Target, 7,8-dihydroneopterin aldolase from Oceanospirillaceae: MDKTFIRDLKVHAIIGVYDFERKHAQPLSFDIEMTSDLTKAGESDDLNYAINYAAVSQDVIDLTKSLKPQLIERLADAVAAMILEKYQPESVTIRISKPDAVAAASAVGVEITRSKNSQR

Starting design, an 82-residue helical minibinder: GVREAIRELRDEAVRRLRERLGRAGEYLEKIIQFIFAYILWEYDNNPELRREIDRAYAEGPEALERRVREIYARFYRERVLR

A model of the two together, with the target as the first chain:
């Protein structure tokens, strides 16, 4: 299945449980893959058959800043649900990373995959 | 490079804290990680700070550590105490 993707979408947002985390934004990075059949978009050159990755990117930023989640798992679930509902891909894979958040690691995070038939 | 040198300073600070305090230092360790994540974010997104750090890096490891320590103290006051 073909993919439309966004790599390293940087968002500075509230996440976590500690008092200082509730007051000041932290760096987050999203990697997003949306599966769909791109044949018609490719044959027609018609935007109506493609996933608008610029719009997806802005919606992800807006949701992340408004949700102010404690857990990256919660954020991943919410973003996946929004993308499935609004953009209707066959599936979406969301990786959320906290770059430089844990000593000795370049990033820590979660990666989830959701599809129309496995939305939970 | 410069980013790796900053990460090494963070890792050393966390290591020393763990040696001194063990689990009692868990909250302070989170603060160190929080502030260094912000330093690295600002390095990528704040040209004035980037030039400041790059100059210290070019001067050598002791200059870099001193300058990063100064930046850390400022961000601690701004983002942890406020």
């Amino acid at each position: 299945m073909d993919k439309t993707f966004i790599r390293d979408l940087k968002v500075h947002a509230i996440i976590g449980v500690y008092d200082f985390e509730r007051k000041h934004a932290q760096p987050l990075s999203f990697d997003i893959e949306m599966t769909s059949d791109l044949t018609k978009a490719g044959e027609s050159d018609d935007l109506n058959y493609a996933i608008n990755y610029a719009a997806v990117s802005q919606d992800v930023i807006d949701l992340t800043k408004s949700l102010k989640p404690q857990l990256i798992e919660r954020l991943a679930d919410a973003v996946a649900a929004m993308i499935l509902e609004k953009y209707q891909p066959e599936s979406v894979t969301i990786r959320i990373s906290k770059p430089d958040a844990v000593a000795a690691a370049s990033a820590v995070g979660v990666e989830i995959t959701r599809s129309k038939n496995s939305q939970r | 490079g410069v980013r790796e040198a900053i990460r090494e300073l963070r890792d050393e600070a966390v290591r020393r804290l763990r040696e001194r305090l063990g689990r009692a230092g868990e909250y302070l360790e989170k603060i160190i990680q929080f502030i260094f994540a912000y330093i690295l974010w600002e390095y990528d997104n704040n040209p004035e700070l980037r030039r400041e750090i790059d100059r210290a890096y070019a001067e050598g490891p002791e200059a870099l550590e001193r300058r990063v320590r100064e930046i850390y103290a400022r961000f601690y006051r701004e983002r942890v105490l406020r």

The target site includes the aromatic Y18 and F20, a strand surface around H12 and P27, and loops carrying H24 and D100 through A103. All structures and outcomes here are computed, so experiments might show something different. Each round edits the current lead, the best binder so far.

Problem: Round 1 makes F34D in binder helix 2, where F34 rests against target F20, E21 and Q26. What happens?

Solution: Predicted binding is much weaker, and no reliable pose emerges. Aspartate probably sacrifices ring packing while bringing negative charge near target E21.

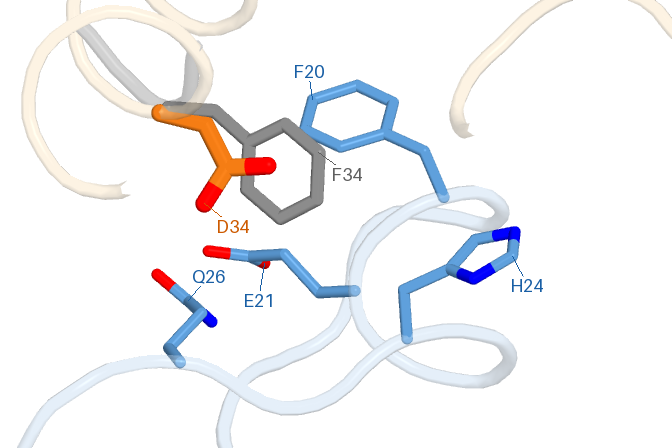
F34D overlaid on the earlier pose, with the old side chain gray, the new one orange and target F20, E21, H24 and Q26 blue. Each close-up shows one of several predicted models, with close polar atoms joined by dashes; the description keeps to bonds found in a majority of the models.

Problem: The binder's terminal R82 grazes target K23 and H24. How does R82I fare in round 2?

Solution: It underperforms in silico. The I82 backbone hydrogen-bonds to target K23, so the contacts leave the decline unexplained.

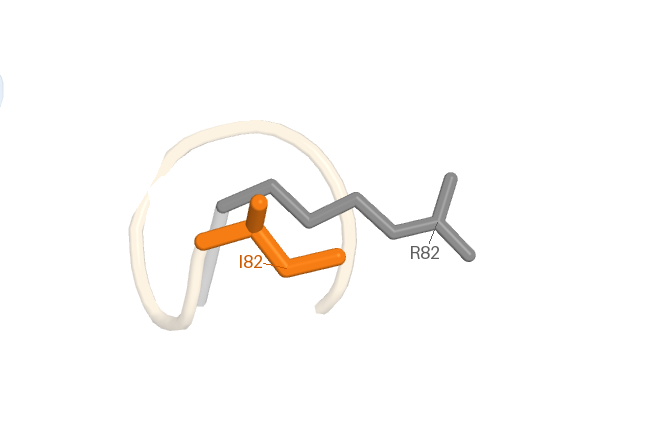
R82I, with no target residue near enough to draw.

Problem: Round 3 makes W41Y/R79D. W41 in helix 2 covers target K10, H12 and P27; R79 in helix 4 lies against target H24 and hydrogen-bonds with it and the A25 backbone. What follows?

Solution: The pair is computed to be strongly unfavorable, leaving the binder's placement uncertain. Either the smaller ring or the shortened, acidic side chain could be responsible.

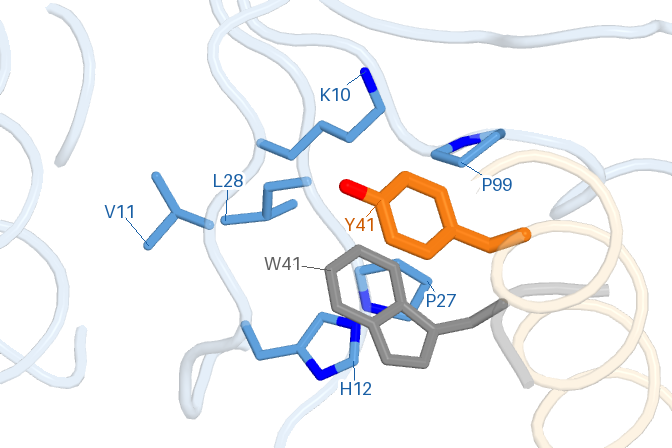
W41Y beside target K10, V11, H12 and P27.

Problem: Round 4 edits the same contact residues with W41Y/R79N. How does this pair compare with the current lead?

Solution: It is predicted to bind far more weakly, again without a dependable pose. Negative charge at binder position 79 therefore cannot explain both results.

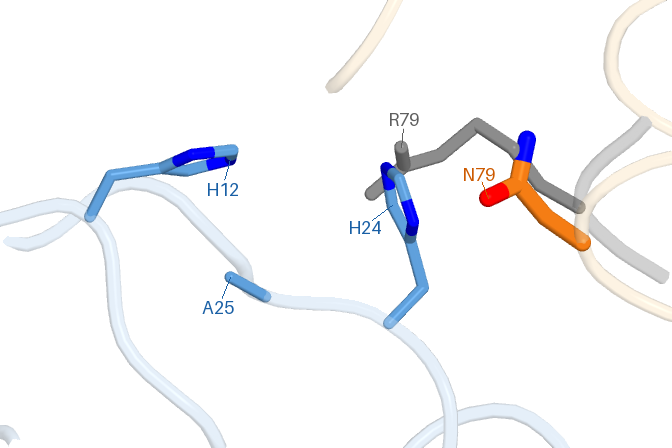
R79N near target H12, H24 and A25.

Problem: What does F34I do in round 5, replacing the ring against target F20, E21 and Q26?

Solution: Predicted binding is far weaker, with no settled pose. Isoleucine is nonpolar too, suggesting that size or flatness matters here.

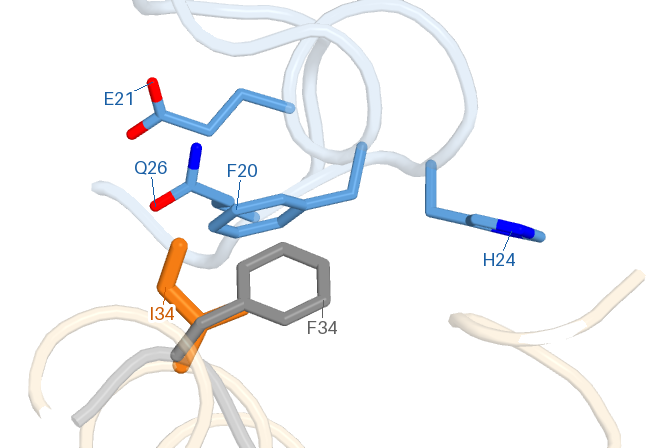
F34I among target F20, E21, H24 and Q26.

Problem: Round 6 makes R79N alone, at the contact with target H24 and A25. What is its effect?

Solution: The edit is computed to be unfavorable, and the pose is uncertain. Asparagine may offer target H24 too little nonpolar surface. The loss is smaller than in round 4, implying that W41Y adds harm there.

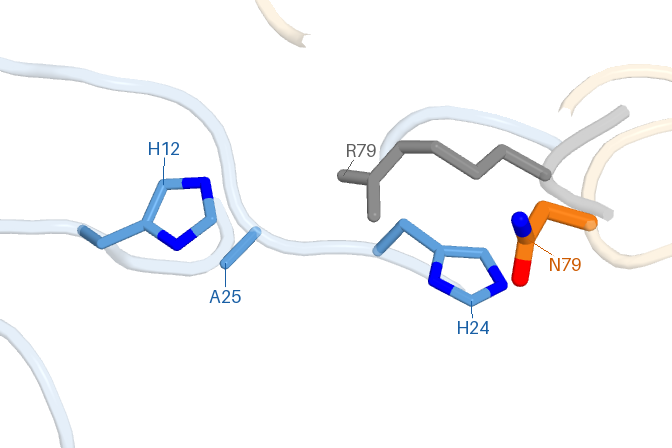
R79N beside target H12, H24 and A25.

Problem: In binder helix 1, R7 forms a salt bridge with target D100. What comes of R7M in round 7?

Solution: It underperforms heavily in silico and cannot be placed reliably. Neutral methionine cannot form the bridge, which likely explains the loss.

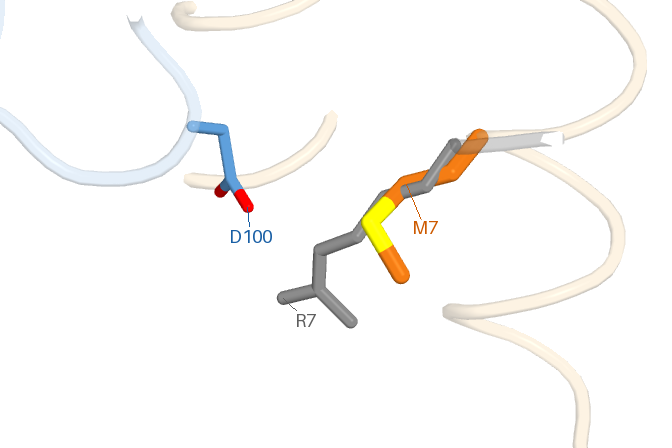
R7M next to target D100.

Problem: Round 8 makes Y27V in helix 2, where the tyrosine lies against target Y18 and F20. How does the design respond?

Solution: It is predicted to bind more weakly. V27 only brushes target Y18, suggesting lost aromatic packing. Binder R10 trades packing against target A103 for a salt bridge to D100, while binder K30 nears the like-charged target K98.

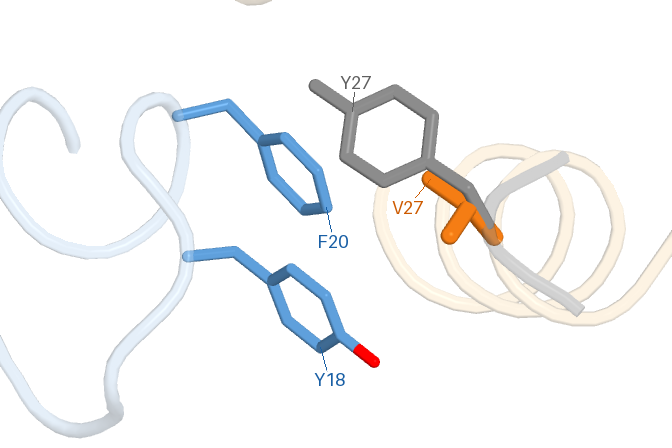
Y27V with target Y18 and F20.

Problem: Round 9 makes E12K/Y38N. E12 in helix 1 has no lasting target contact; Y38 in helix 2 leans on target H12. What results?

Solution: Predicted binding is much stronger, and this becomes the current lead. N38 hydrogen-bonds to target H12 and the A25 backbone, plausibly because its compact amide fits these polar groups. Binder R10 gains a salt bridge to target D100 and a hydrogen bond to the A103 backbone, while binder R3 and D11 lose their bonds to target D100 and A104. This round alone cannot separate the edits.

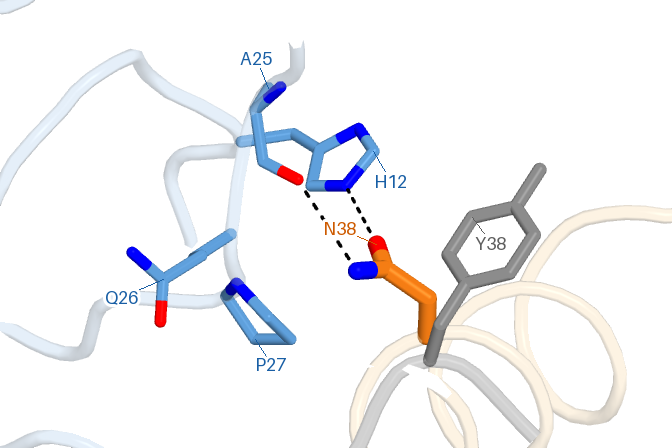
Y38N beside target H12, A25, Q26 and P27.

Problem: Binder F34 now touches target F20, E21, H24 and Q26. What does F34T bring in round 10?

Solution: It is computed to be highly unfavorable, yielding no trustworthy pose. Threonine is probably too small to span this surface.

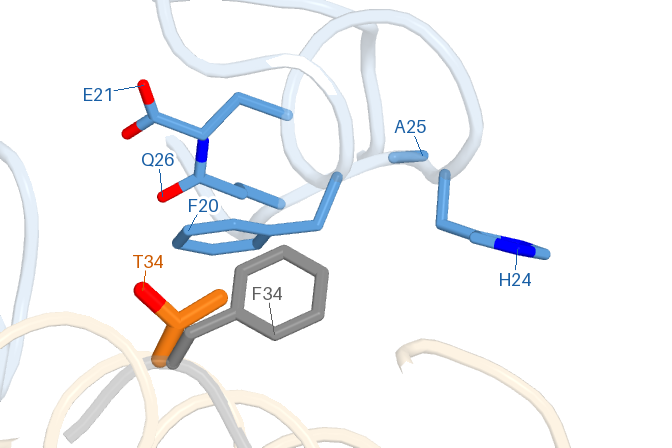
F34T among target F20, E21, H24 and Q26.

Problem: Round 11 makes N38Y, replacing the amide bonded to target H12 and A25 while keeping binder K12. How does it fare?

Solution: Predicted binding is much weaker. Y38 rests against target H12 without the amide's hydrogen bonds, and binder R10 and Q33 lose theirs to the target A103 backbone. This points to N38 as the main source of the gain in round 9.

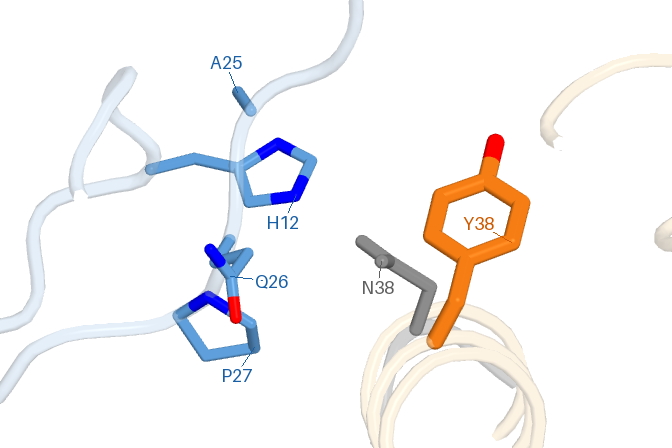
N38Y near target H12, A25, Q26 and P27.

Problem: A37 in binder helix 2 sits against target P27 and D100. What happens with A37V in round 12?

Solution: The variant is predicted to bind far more weakly. V37 retains only target P27, and binder Q33 loses its contact with target A101 and its bond to A103. The added bulk may wedge the surfaces apart.

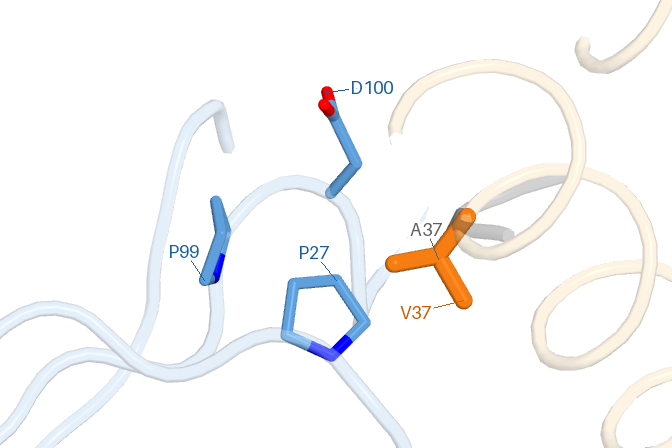
A37V with target P27, P99 and D100.

Problem: Round 13 makes F34H, changing the ring that meets target F20, E21, H24 and Q26. What is the outcome?

Solution: It underperforms in silico. H34 keeps only target F20, which binder V80 no longer touches. The loss is milder than with the other replacements here, perhaps because histidine retains a flat ring.

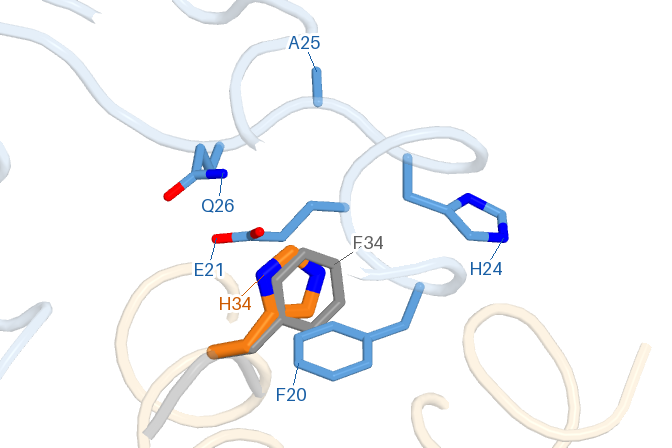
F34H beside target F20, E21, H24 and Q26.

Problem: Against that same target patch, how does F34Q perform in round 14?

Solution: Predicted binding is far weaker, and the pose is unresolved. A flexible polar chain apparently cannot stand in for the ring.

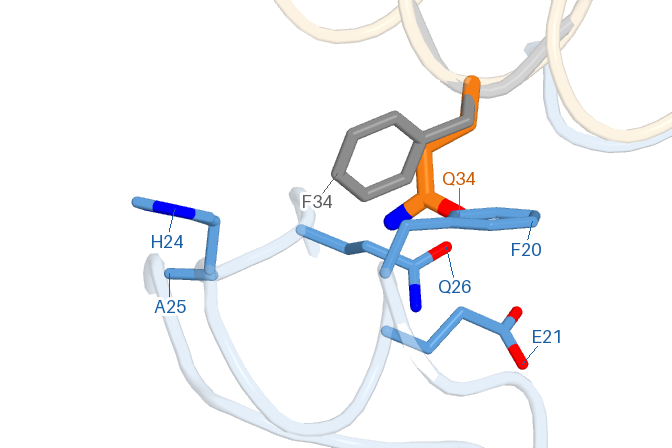
F34Q overlaid on the earlier pose, near target F20, E21, H24 and Q26.

Problem: Round 15 makes V14I in helix 1, where the valine currently lacks a consistent target contact. What follows?

Solution: The design is predicted to bind more tightly and becomes the current lead. I14 just reaches target A103, though so light a contact is only a tentative explanation.

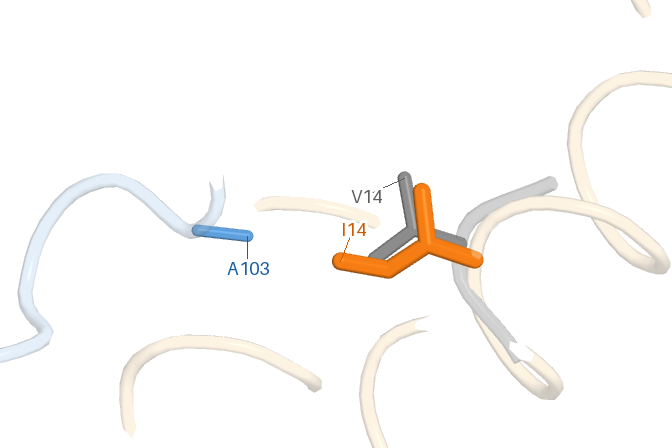
V14I near target A103.

Problem: Binder R79 now lies against target H24 and hydrogen-bonds to it. What does R79L do in round 16?

Solution: It outperforms in silico and is carried forward. L79 keeps the packing, and its backbone hydrogen-bonds to target K23, although binder V80 loses contact with target F20. Nonpolar bulk seems more useful here than charge.

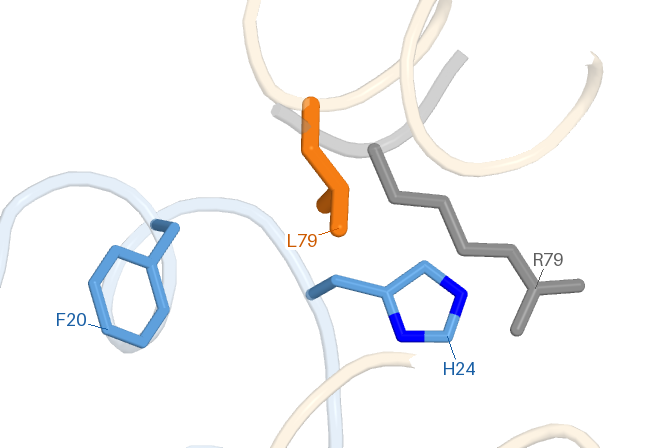
R79L with target F20 and H24.

Problem: Round 17 makes R3Q/L79F. R3 in helix 1 skims target D100; L79 contacts target K23 and H24. How does the pair fare?

Solution: Predicted binding is about unchanged, so the current lead stays. Q3 has no persistent contact, and F79 touches target H24 without the K23 bond. Both edits may be tolerated, or their effects may cancel.

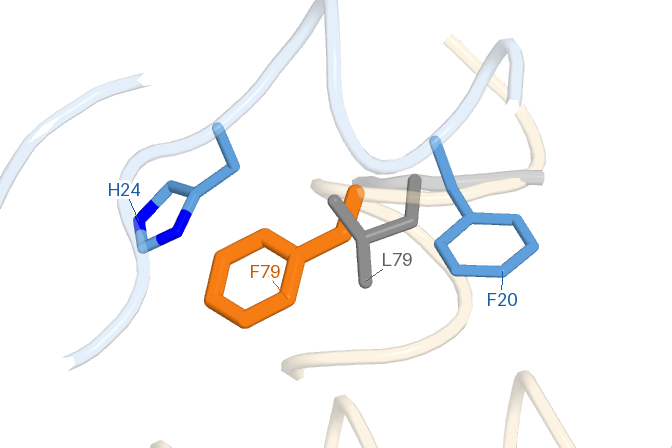
L79F beside target F20 and H24.

Problem: F75 in binder helix 4 rests on target H24. What comes of F75Y in round 18?

Solution: The edit is computed to be roughly neutral and is not kept. Y75 makes the same contact, so its hydroxyl apparently adds little.

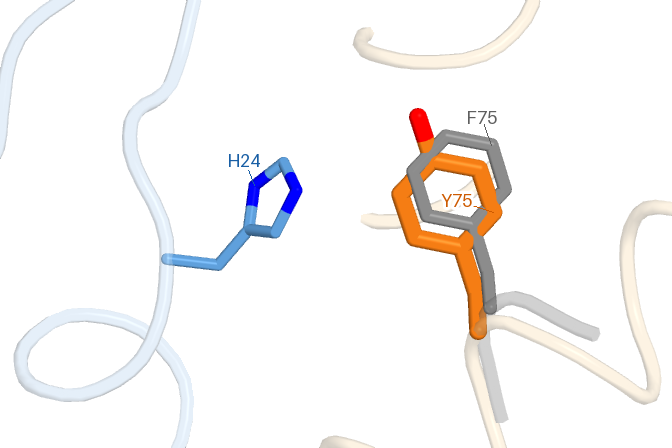
F75Y next to target H24.

Problem: Round 19 makes L79I, where leucine meets target K23 and H24. What is the effect?

Solution: It performs about the same in silico, and L79 stays. I79 lies against target F20 and H24 without the K23 bond, suggesting that several large nonpolar shapes fit.

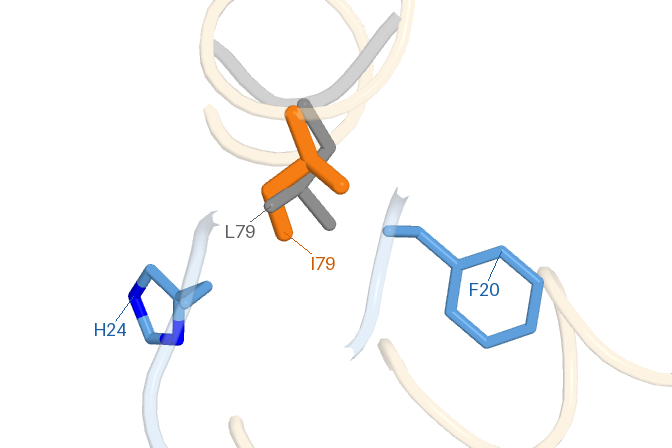
L79I near target F20 and H24.

The best design overall carries E12K/V14I/Y38N/R79L and is predicted to bind much more tightly than the start: GVREAIRELRDKAIRRLRERLGRAGEYLEKIIQFIFANILWEYDNNPELRREIDRAYAEGPEALERRVREIYARFYRELVLR

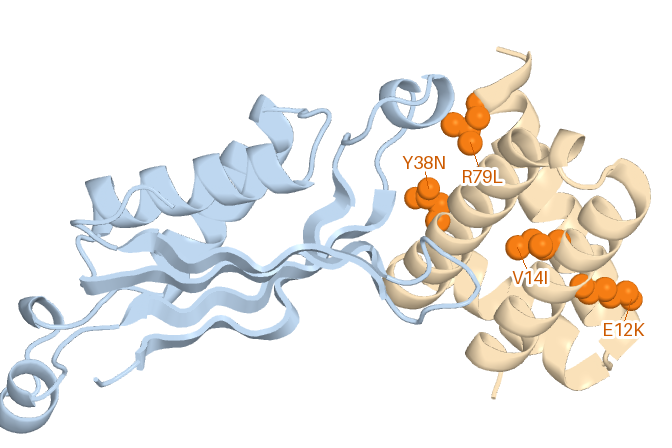
The final complex, with the target pale blue, the binder pale orange and side chains that differ from the start as orange spheres.

The predictions favor a binder whose helix 2 fits this target closely: F34 against target F20 through Q26, aromatic Y27 against target Y18 and F20, small A37 beside target P27, and N38 hydrogen-bonding to target H12 and the A25 backbone. Binder W41 also appears preferred over the target strands, though it is edited only in pairs.

On the flanks, they favor positive R7 opposite target D100, which binder R10 also engages, isoleucine at binder position 14, and a large nonpolar side chain at binder position 79 against target H24. They argue against removing the rings at binder positions 27 and 34, enlarging 37 or 38, neutralizing 7, putting short polar residues at 79, or placing isoleucine at 82.